# Designing a minibinder against a Paracoccaceae host attachment protein

The target is the protein required for attachment to host cells from Paracoccaceae, or possibly one domain of it.

Target sequence: MLLSKGMRVLVADETRAFLLETEGTADAPMLRVLGECRAAPEVEFSDKPGREGDRATGHGTAFEQGDPERVGQERFARDLVAFLGTHAGEARLVLVAPPRMLAALRAVLPEALCDRIVAQLDKTLTGHPLPEVAQVLAAALDPV

Starting binder sequence: SEYERNLENREIRRRLWREYKRLKKEVDKDYVDVEVNGITYRVYKAKNRRHPGLWIELPNGVIKYYRVN

This is the structural model for those sequences.
Amino acid sequence: MLLSKGMRVLVADETRAFLLETEGTADAPMLRVLGECRAAPEVEFSDKPGREGDRATGHGTAFEQGDPERVGQERFARDLVAFLGTHAGEARLVLVAPPRMLAALRAVLPEALCDRIVAQLDKTLTGHPLPEVAQVLAAALDPV
Amino acid sequence: SEYERNLENREIRRRLWREYKRLKKEVDKDYVDVEVNGITYRVYKAKNRRHPGLWIELPNGVIKYYRVN
């Protein structure tokens, strides 16, 4: 599959995401930023109480049961789905994120969005310039 | 691509689903690797409520969604 004009690409990590739109062609792909979404700070629970003492008292808190990193990723994934529902329109979608973030997204994506997601890439590209992101997308979406 | 063209075939998608169900019982992972016609696909169950669906990772690392039926 080739990158085509008008596709939208969500490039995310565990803390932020950019929604991009493809311009140009597979030979000369260009990207522009449509929006940004950041994970909410309150996804981290309090770390100031003595958690060791609380754990000793029995069945654990969300920290013991839900792994705070995983709970935060699940919350951010739901926020990203809402963000996509608001901002992606009817475009075909590509997801680019670390493997655990992709897994969290797959767990919460509604069927309507699944039908439009043409590819997922397990890469962390949020810290990369757009030309490098475009190169990675073009190479991945046009396999030999 | 060849990988994607193969998955346009409903019988290949149904085979991946049957092998996923068979093999998933034996692994403690959220995916199974299934070989069809010499090509290995990594298959994840999609959590759809109305239709069975799969996220299928192609050999080139691209993951796509397919309905089984």

Every structure here, and every gain, loss or tie, is a computed estimate rather than a measurement.

## 1. Glu4Leu

What happens when leucine replaces glutamate in the binder's first helix?

Result: The mutant scores level with the starting design, which remains the template, the running best on which each mutant is built. Neither docks in a reliable position, so trading this charge for a hydrophobic group cannot be tied to any contact.

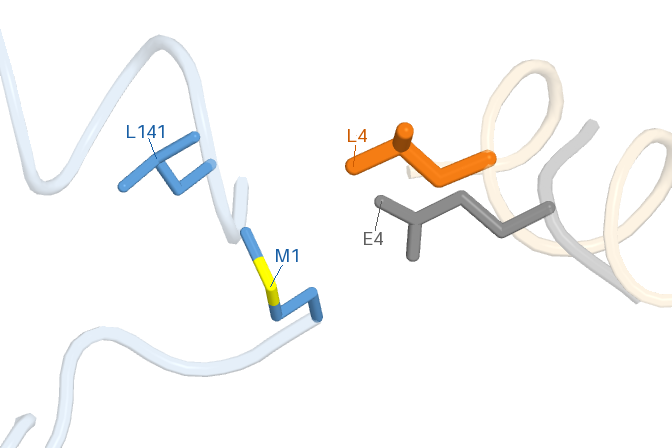
Glu4Leu near target Met1 and Leu141, with the old side chain gray, the new one orange and target residues blue. Here and below, any dashes link polar atoms that lie close in one sampled model; the discussion ignores those that don't recur across predictions.

## 2. Lys64Phe

How does the binder's fourth strand respond to an aromatic ring in place of lysine?

Result: Predicted affinity falls, and the template stays. The swap exchanges a flexible, charged side chain for a rigid, nonpolar one, but without a trustworthy complex the cause is unclear.

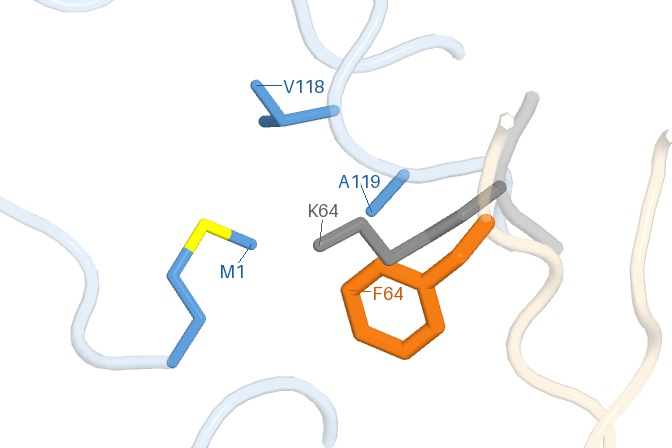
Lys64Phe with target Met1, Val118 and Ala119.

## 3. Arg67Tyr

What about tyrosine for the arginine farther along that strand?

Result: The mutant roughly ties with the template and is not kept. Tyrosine gives up the positive charge while remaining able to hydrogen bond, but neither design settles clearly on the target.

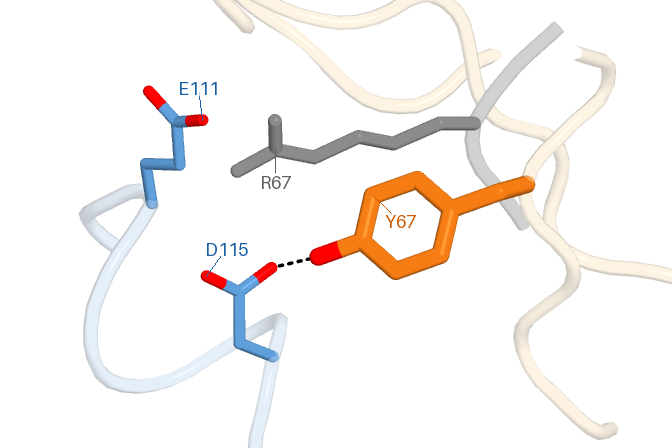
Arg67Tyr with target Glu111 and Asp115.

## 4. Val62Ser/Lys64Met

Suppose the fourth strand trades a valine for polar serine and a lysine for uncharged methionine?

Result: This pair scores below the template and is dropped. The binding position is still uncertain, and the effects of the two swaps cannot be separated.

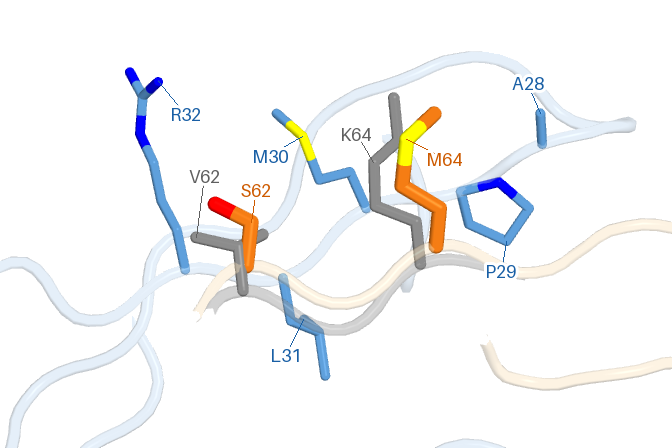
Val62Ser/Lys64Met with target Ala28, Pro29, Met30, Leu31 and Arg32, the old binder laid onto the new pose.

## 5. Trp55Ala/Tyr65Trp

What follows if the binder loses a tryptophan from its third strand and gains one on its fourth?

Result: Predicted affinity drops, so the template stands. One side chain shrinks to a methyl group while the other grows, and no dependable pose shows which matters.

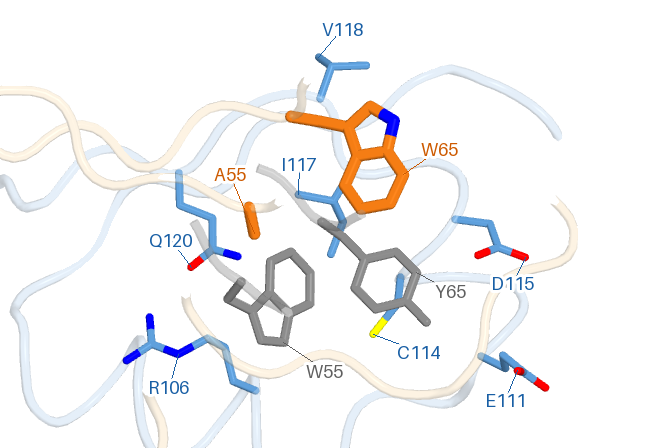
Trp55Ala/Tyr65Trp with target Arg106, Glu111, Cys114, Asp115, Ile117, Val118 and Gln120.

## 6. Arg67Phe

How does phenylalanine fare at binder position 67?

Result: It scores below the template and is discarded. Unlike arginine and tyrosine, its side chain cannot donate a hydrogen bond. That may matter here, though the docking is too uncertain to confirm it.

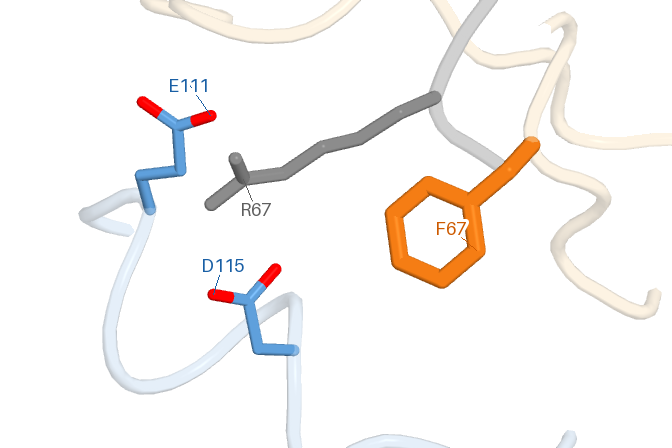
Arg67Phe with target Glu111 and Asp115.

## 7. Tyr65Trp

What does tryptophan at binder position 65 do on its own?

Result: Predicted affinity rises, and this mutant becomes the template. The binder now has a credible pose, with Trp65 resting against target Cys114 and hydrogen bonding to target Asp115. The indole ring seems suited to both jobs, offering a broad face for packing and an NH for the acid.

Mutant 5 differs from this one only by Trp55Ala, so losing Trp55 evidently outweighs the benefit.

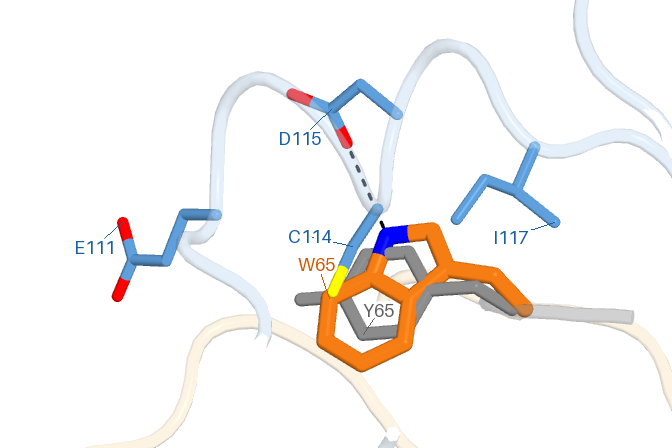
Tyr65Trp with target Glu111, Cys114, Asp115 and Ile117.

## 8. Asn37Asp/Ile63Phe

What comes of adding an acid to a binder loop and a ring to the fourth strand?

Result: The mutant scores far below the template and is set aside. In the template, binder Asn37 has no lasting contact with the target, whereas Ile63 lies against target Gln120 and shares a backbone hydrogen bond with it. The mutant has no reliable pose. A bulky ring might disturb that strand pairing, but neither swap is tested alone.

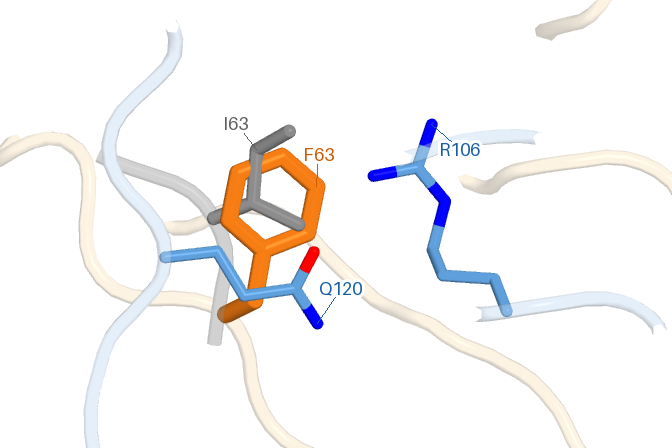
The Ile63Phe swap with target Arg106 and Gln120.

## 9. Trp55Glu/Trp65Leu

Now suppose these two binder tryptophans become glutamate and leucine?

Result: Predicted affinity falls steeply, leaving the template in place. Binder Trp55 normally covers target Arg106, Cys114, Ile117 and Gln120, while Trp65 engages Cys114 and Asp115. With both replaced, the pose becomes uncertain. Glutamate brings charge to a partly nonpolar patch and leucine has no side-chain donor, so either could contribute.

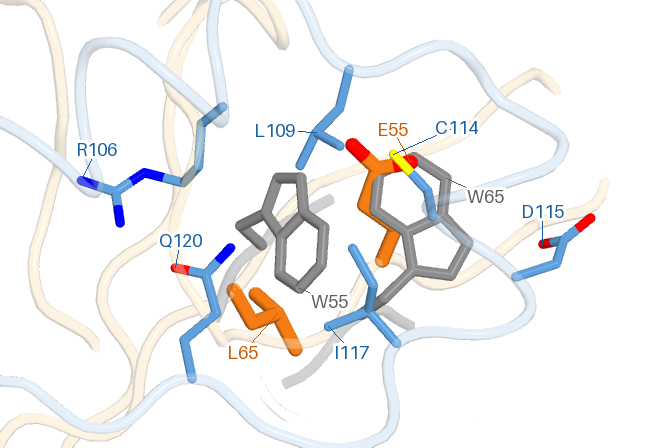
Trp55Glu/Trp65Leu with target Arg106, Leu109, Cys114, Asp115, Ile117 and Gln120, the mutant laid onto the template's pose.

## 10. Glu4Tyr

What does an aromatic residue do in the binder's first helix?

Result: Predicted affinity holds about steady, and the template is unchanged. Binder Glu4 hydrogen bonds to the backbone of target Met1, while Tyr4 finds no consistent partner. Elsewhere, binder Asn60 gains a hydrogen bond to the backbone of target Ala140. Together with the leucine tie, this suggests that position 4 matters little.

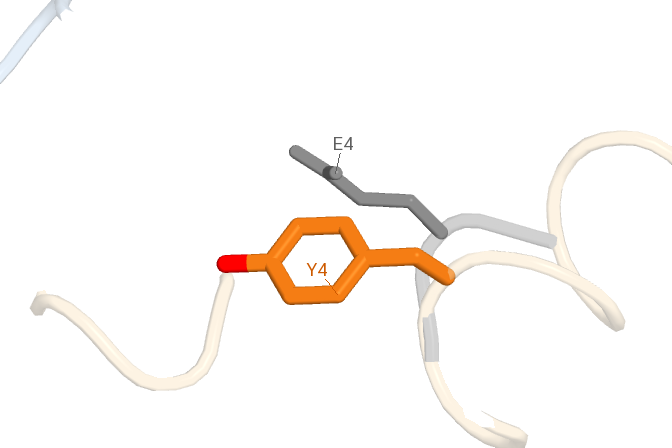
Glu4Tyr with the old binder laid onto the new pose and no target residue close enough to draw.

## 11. Lys64Ile

How does isoleucine, a common strand residue, compare with lysine at binder position 64?

Result: The mutant scores below the template and is not adopted. Lys64 only grazes target Val118 and Ala119, yet replacing it leaves the docking in doubt. Such light contacts do not explain the loss, although phenylalanine also lowers predicted affinity here.

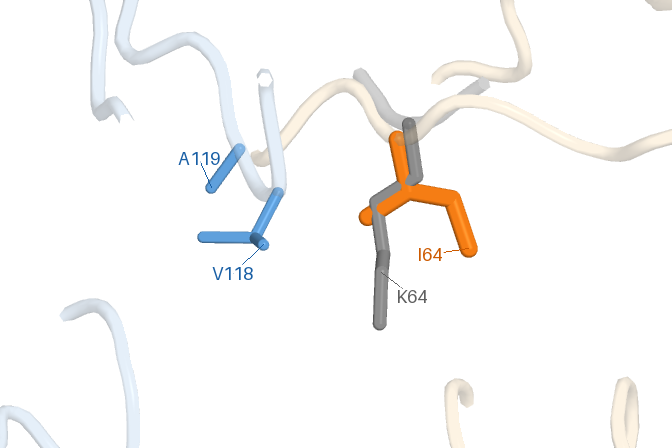
Lys64Ile with target Val118 and Ala119.

## 12. Tyr44Phe

What is the effect of removing one hydroxyl from the binder's second strand?

Result: Predicted affinity rises sharply, making this the new template. Either ring lies against target Arg106, so the local contact does not account for the gain. Nearby, however, binder Lys47 gains a backbone-to-backbone hydrogen bond with Arg106, and binder Arg49 comes to rest on target Glu111. Losing the hydroxyl may let this stretch sit closer.

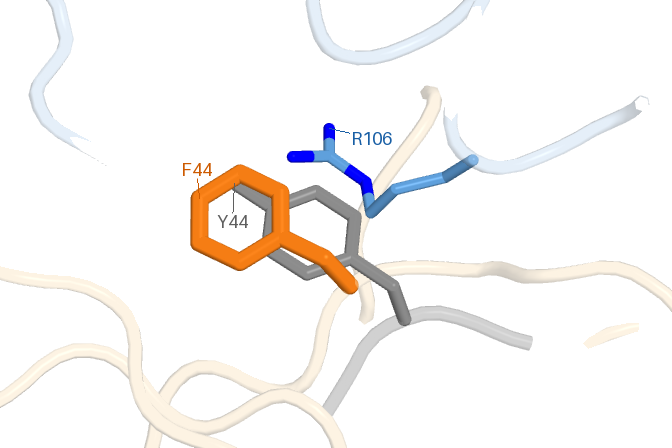
Tyr44Phe with target Arg106.

## 13. Val62Ala

What happens when a valine on the binder's fourth strand is trimmed to alanine?

Result: The mutant scores far below the template, which is retained. Binder Val62 nestles against target Ala119, Leu121 and Ala140, but Ala62 merely brushes Met1, Val118 and Ala119, and the pose shifts.

Binder Ile63 picks up a backbone hydrogen bond with target Val118 and contact with Ala119, while binder Trp55 trades target Gln120 for Leu109. The contacts just gained by binder Lys47 and Arg49 disappear. Valine's branched side chain probably holds the strand in register by filling a hydrophobic patch.

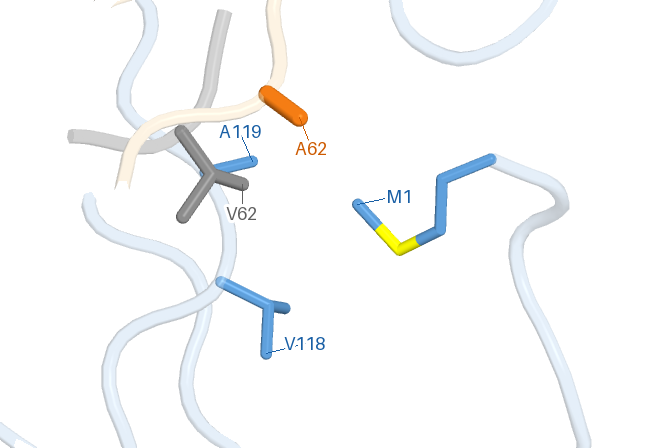
Val62Ala with target Met1, Val118 and Ala119, the old binder laid onto the new pose.

## 14. Trp55Leu

How does leucine compare with tryptophan on the binder's third strand?

Result: Predicted affinity plunges, and the swap is rejected. Binder Trp55 spans target Arg106, Cys114, Ile117 and Gln120, whereas the leucine mutant has no convincing pose. Hydrophobicity alone appears insufficient. A large, flat ring seems necessary, consistent with the losses in the mutants carrying alanine or glutamate here.

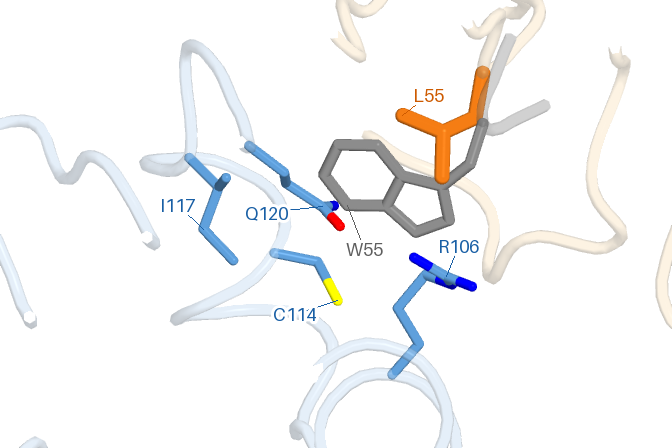
Trp55Leu with target Arg106, Cys114, Ile117 and Gln120.

## 15. Phe44Tyr/Arg49Phe

What if the hydroxyl returns to binder position 44 while a loop arginine becomes phenylalanine?

Result: This mutant scores far above the template and replaces it. Binder Tyr44 still lies on target Arg106. Where binder Arg49 touches target Glu111 and Cys114, Phe49 also reaches Pro110, whose nonpolar ring is a natural partner for an aromatic face. Binder Lys45 now leans on Arg106, and Lys47 exchanges its backbone-to-backbone bond for hydrogen bonds to the backbone of target Arg106 and Ala107.

The mutant differs from the weaker-scoring mutant 7 only by Arg49Phe, which isolates a benefit from that swap. Whether Tyr44 or Phe44 better accompanies it remains untested.

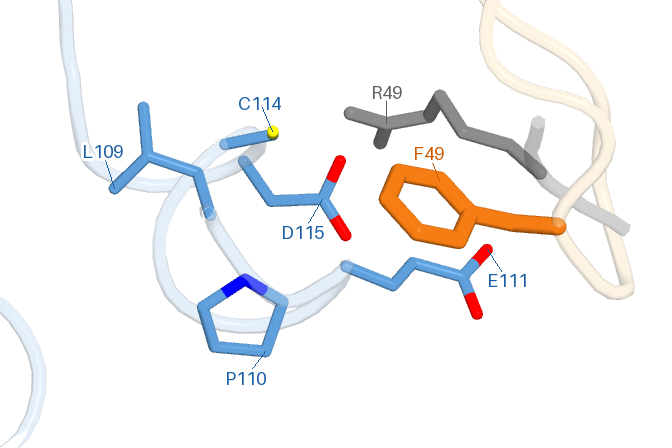
The Arg49Phe swap with target Leu109, Pro110, Glu111, Cys114 and Asp115.

## 16. Trp65Tyr

With that loop changed, how does the original tyrosine fare at binder position 65?

Result: Predicted affinity falls a long way, so Trp65 stays. Tyrosine keeps the contact with target Cys114 but loses the hydrogen bond to Asp115. Binder Lys45 and Lys47 also lose their hold on target Arg106 and Ala107. Tyrosine can donate a hydrogen bond, so tryptophan's advantage probably lies in its size and where it places its donor.

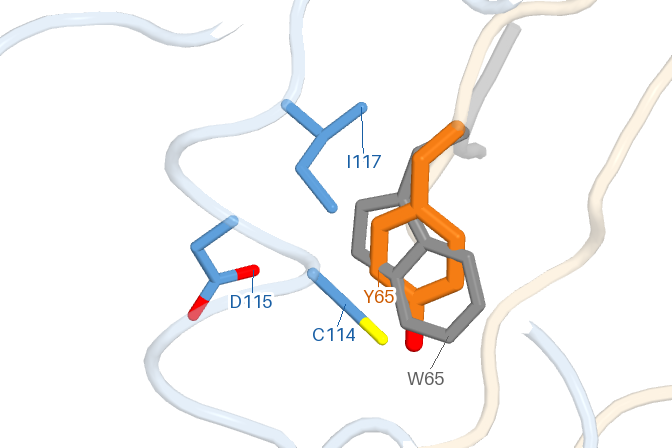
Trp65Tyr with target Cys114, Asp115 and Ile117.

## 17. Lys45Pro

What does proline do in the binder's second strand?

Result: The mutant scores below the template and is not carried forward. Binder Lys45 lies along target Arg106, which proline hardly reaches. Binder Lys47 loses its hydrogen bonds to the target backbone and instead rests on target Ala107 and Val108, while binder Asn60 bonds to the backbone of target Ala140. Proline's short, rigid ring and missing backbone NH may reshape the strand, at a cost these new contacts do not repay.

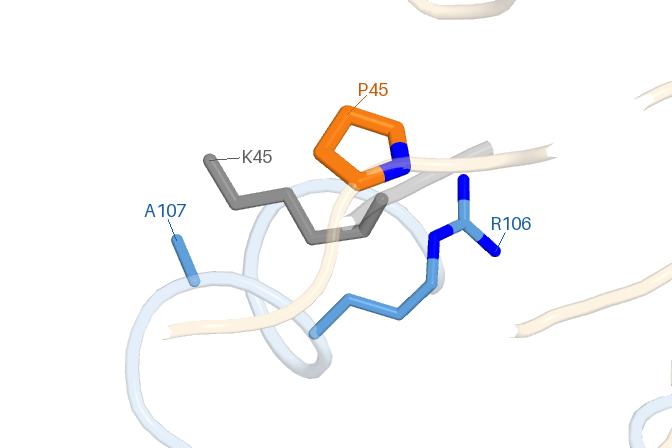
Lys45Pro with target Arg106 and Ala107.

## 18. Tyr44Trp

How does a larger ring behave at binder position 44?

Result: Predicted affinity drops heavily, and the template keeps Tyr44. Tyrosine and phenylalanine both sit against target Arg106, but with tryptophan no reliable pose remains. The site may have room for only a single ring.

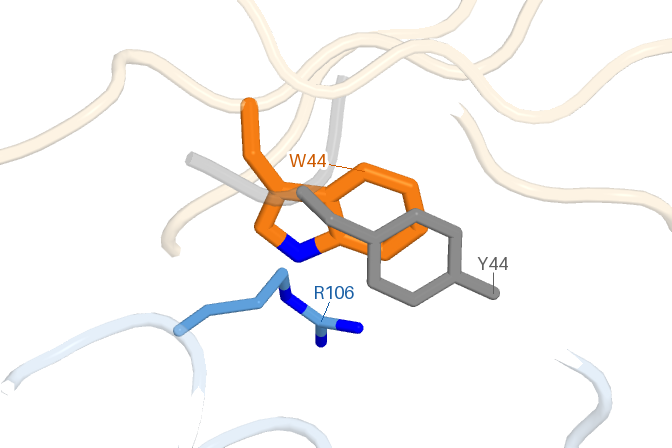
Tyr44Trp with target Arg106.

## 19. Ile63Gly

What happens when binder position 63 has no side chain at all?

Result: The mutant scores far below the template and is dropped. Binder Ile63 meets target Gln120 through both packing and a backbone hydrogen bond, and with glycine the docking becomes uncertain. Glycine could still form that bond, so the likely costs are lost packing and a floppier strand.

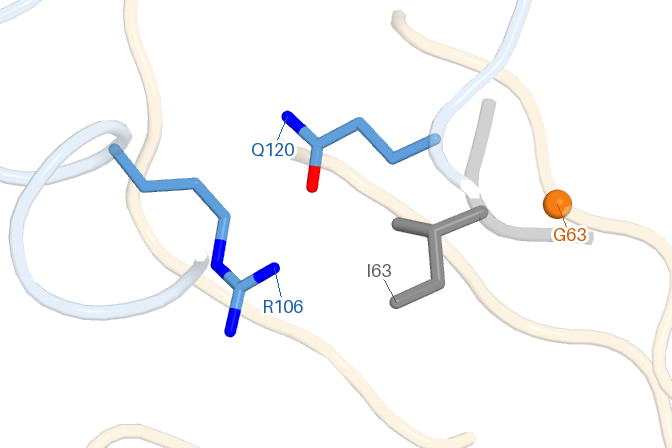
Ile63Gly with target Arg106 and Gln120, the mutant laid onto the template's pose.

## What this target wants from a binder

The best design is mutant 15, which differs from the start by Arg49Phe/Tyr65Trp. It scores far above the starting design, and its interface is predicted with confidence.

Final binder sequence: SEYERNLENREIRRRLWREYKRLKKEVDKDYVDVEVNGITYRVYKAKNFRHPGLWIELPNGVIKWYRVN

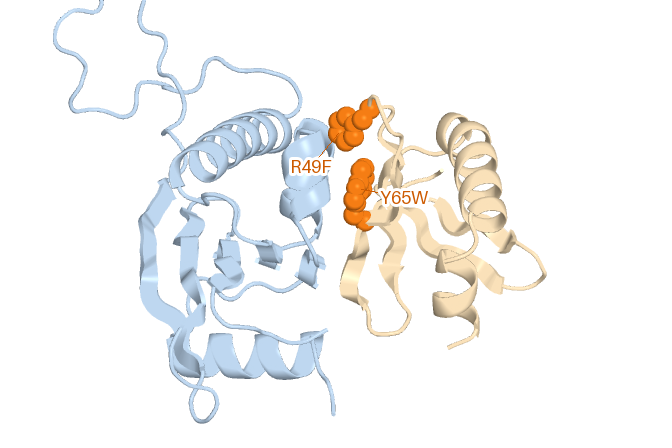
The final complex, with the target pale blue, the binder pale orange and side chains that differ from the start as orange spheres.

The predictions favor aromatic side chains around target Cys114. Binder Trp55 bridges from there to target Arg106, Ile117 and Gln120, binder Phe49 extends to target Pro110 and Glu111, and binder Trp65 adds a hydrogen bond to target Asp115. Along the target's strand, they favor branched hydrophobic residues: binder Val62 against Ala119 and Leu121, and binder Ile63 paired with Gln120.

Around target Arg106, they favor a single ring at binder position 44 and lysine over proline at 45, with binder Lys47 bonding to the backbone of Arg106 and Ala107. The modelled interface also includes salt bridges from binder Asp30 to target Arg106 and from binder Arg67 to target Glu111 and Asp115, plus a hydrogen bond from the backbone of binder His51 to Glu111. The worth of these polar contacts is not tested in the final design.

The predictions argue against shrinking binder Trp55, Val62, Ile63 or Trp65, and against tryptophan at 44, proline at 45, phenylalanine or isoleucine at 64, and phenylalanine at 67. Position 4 appears indifferent to the swaps tried.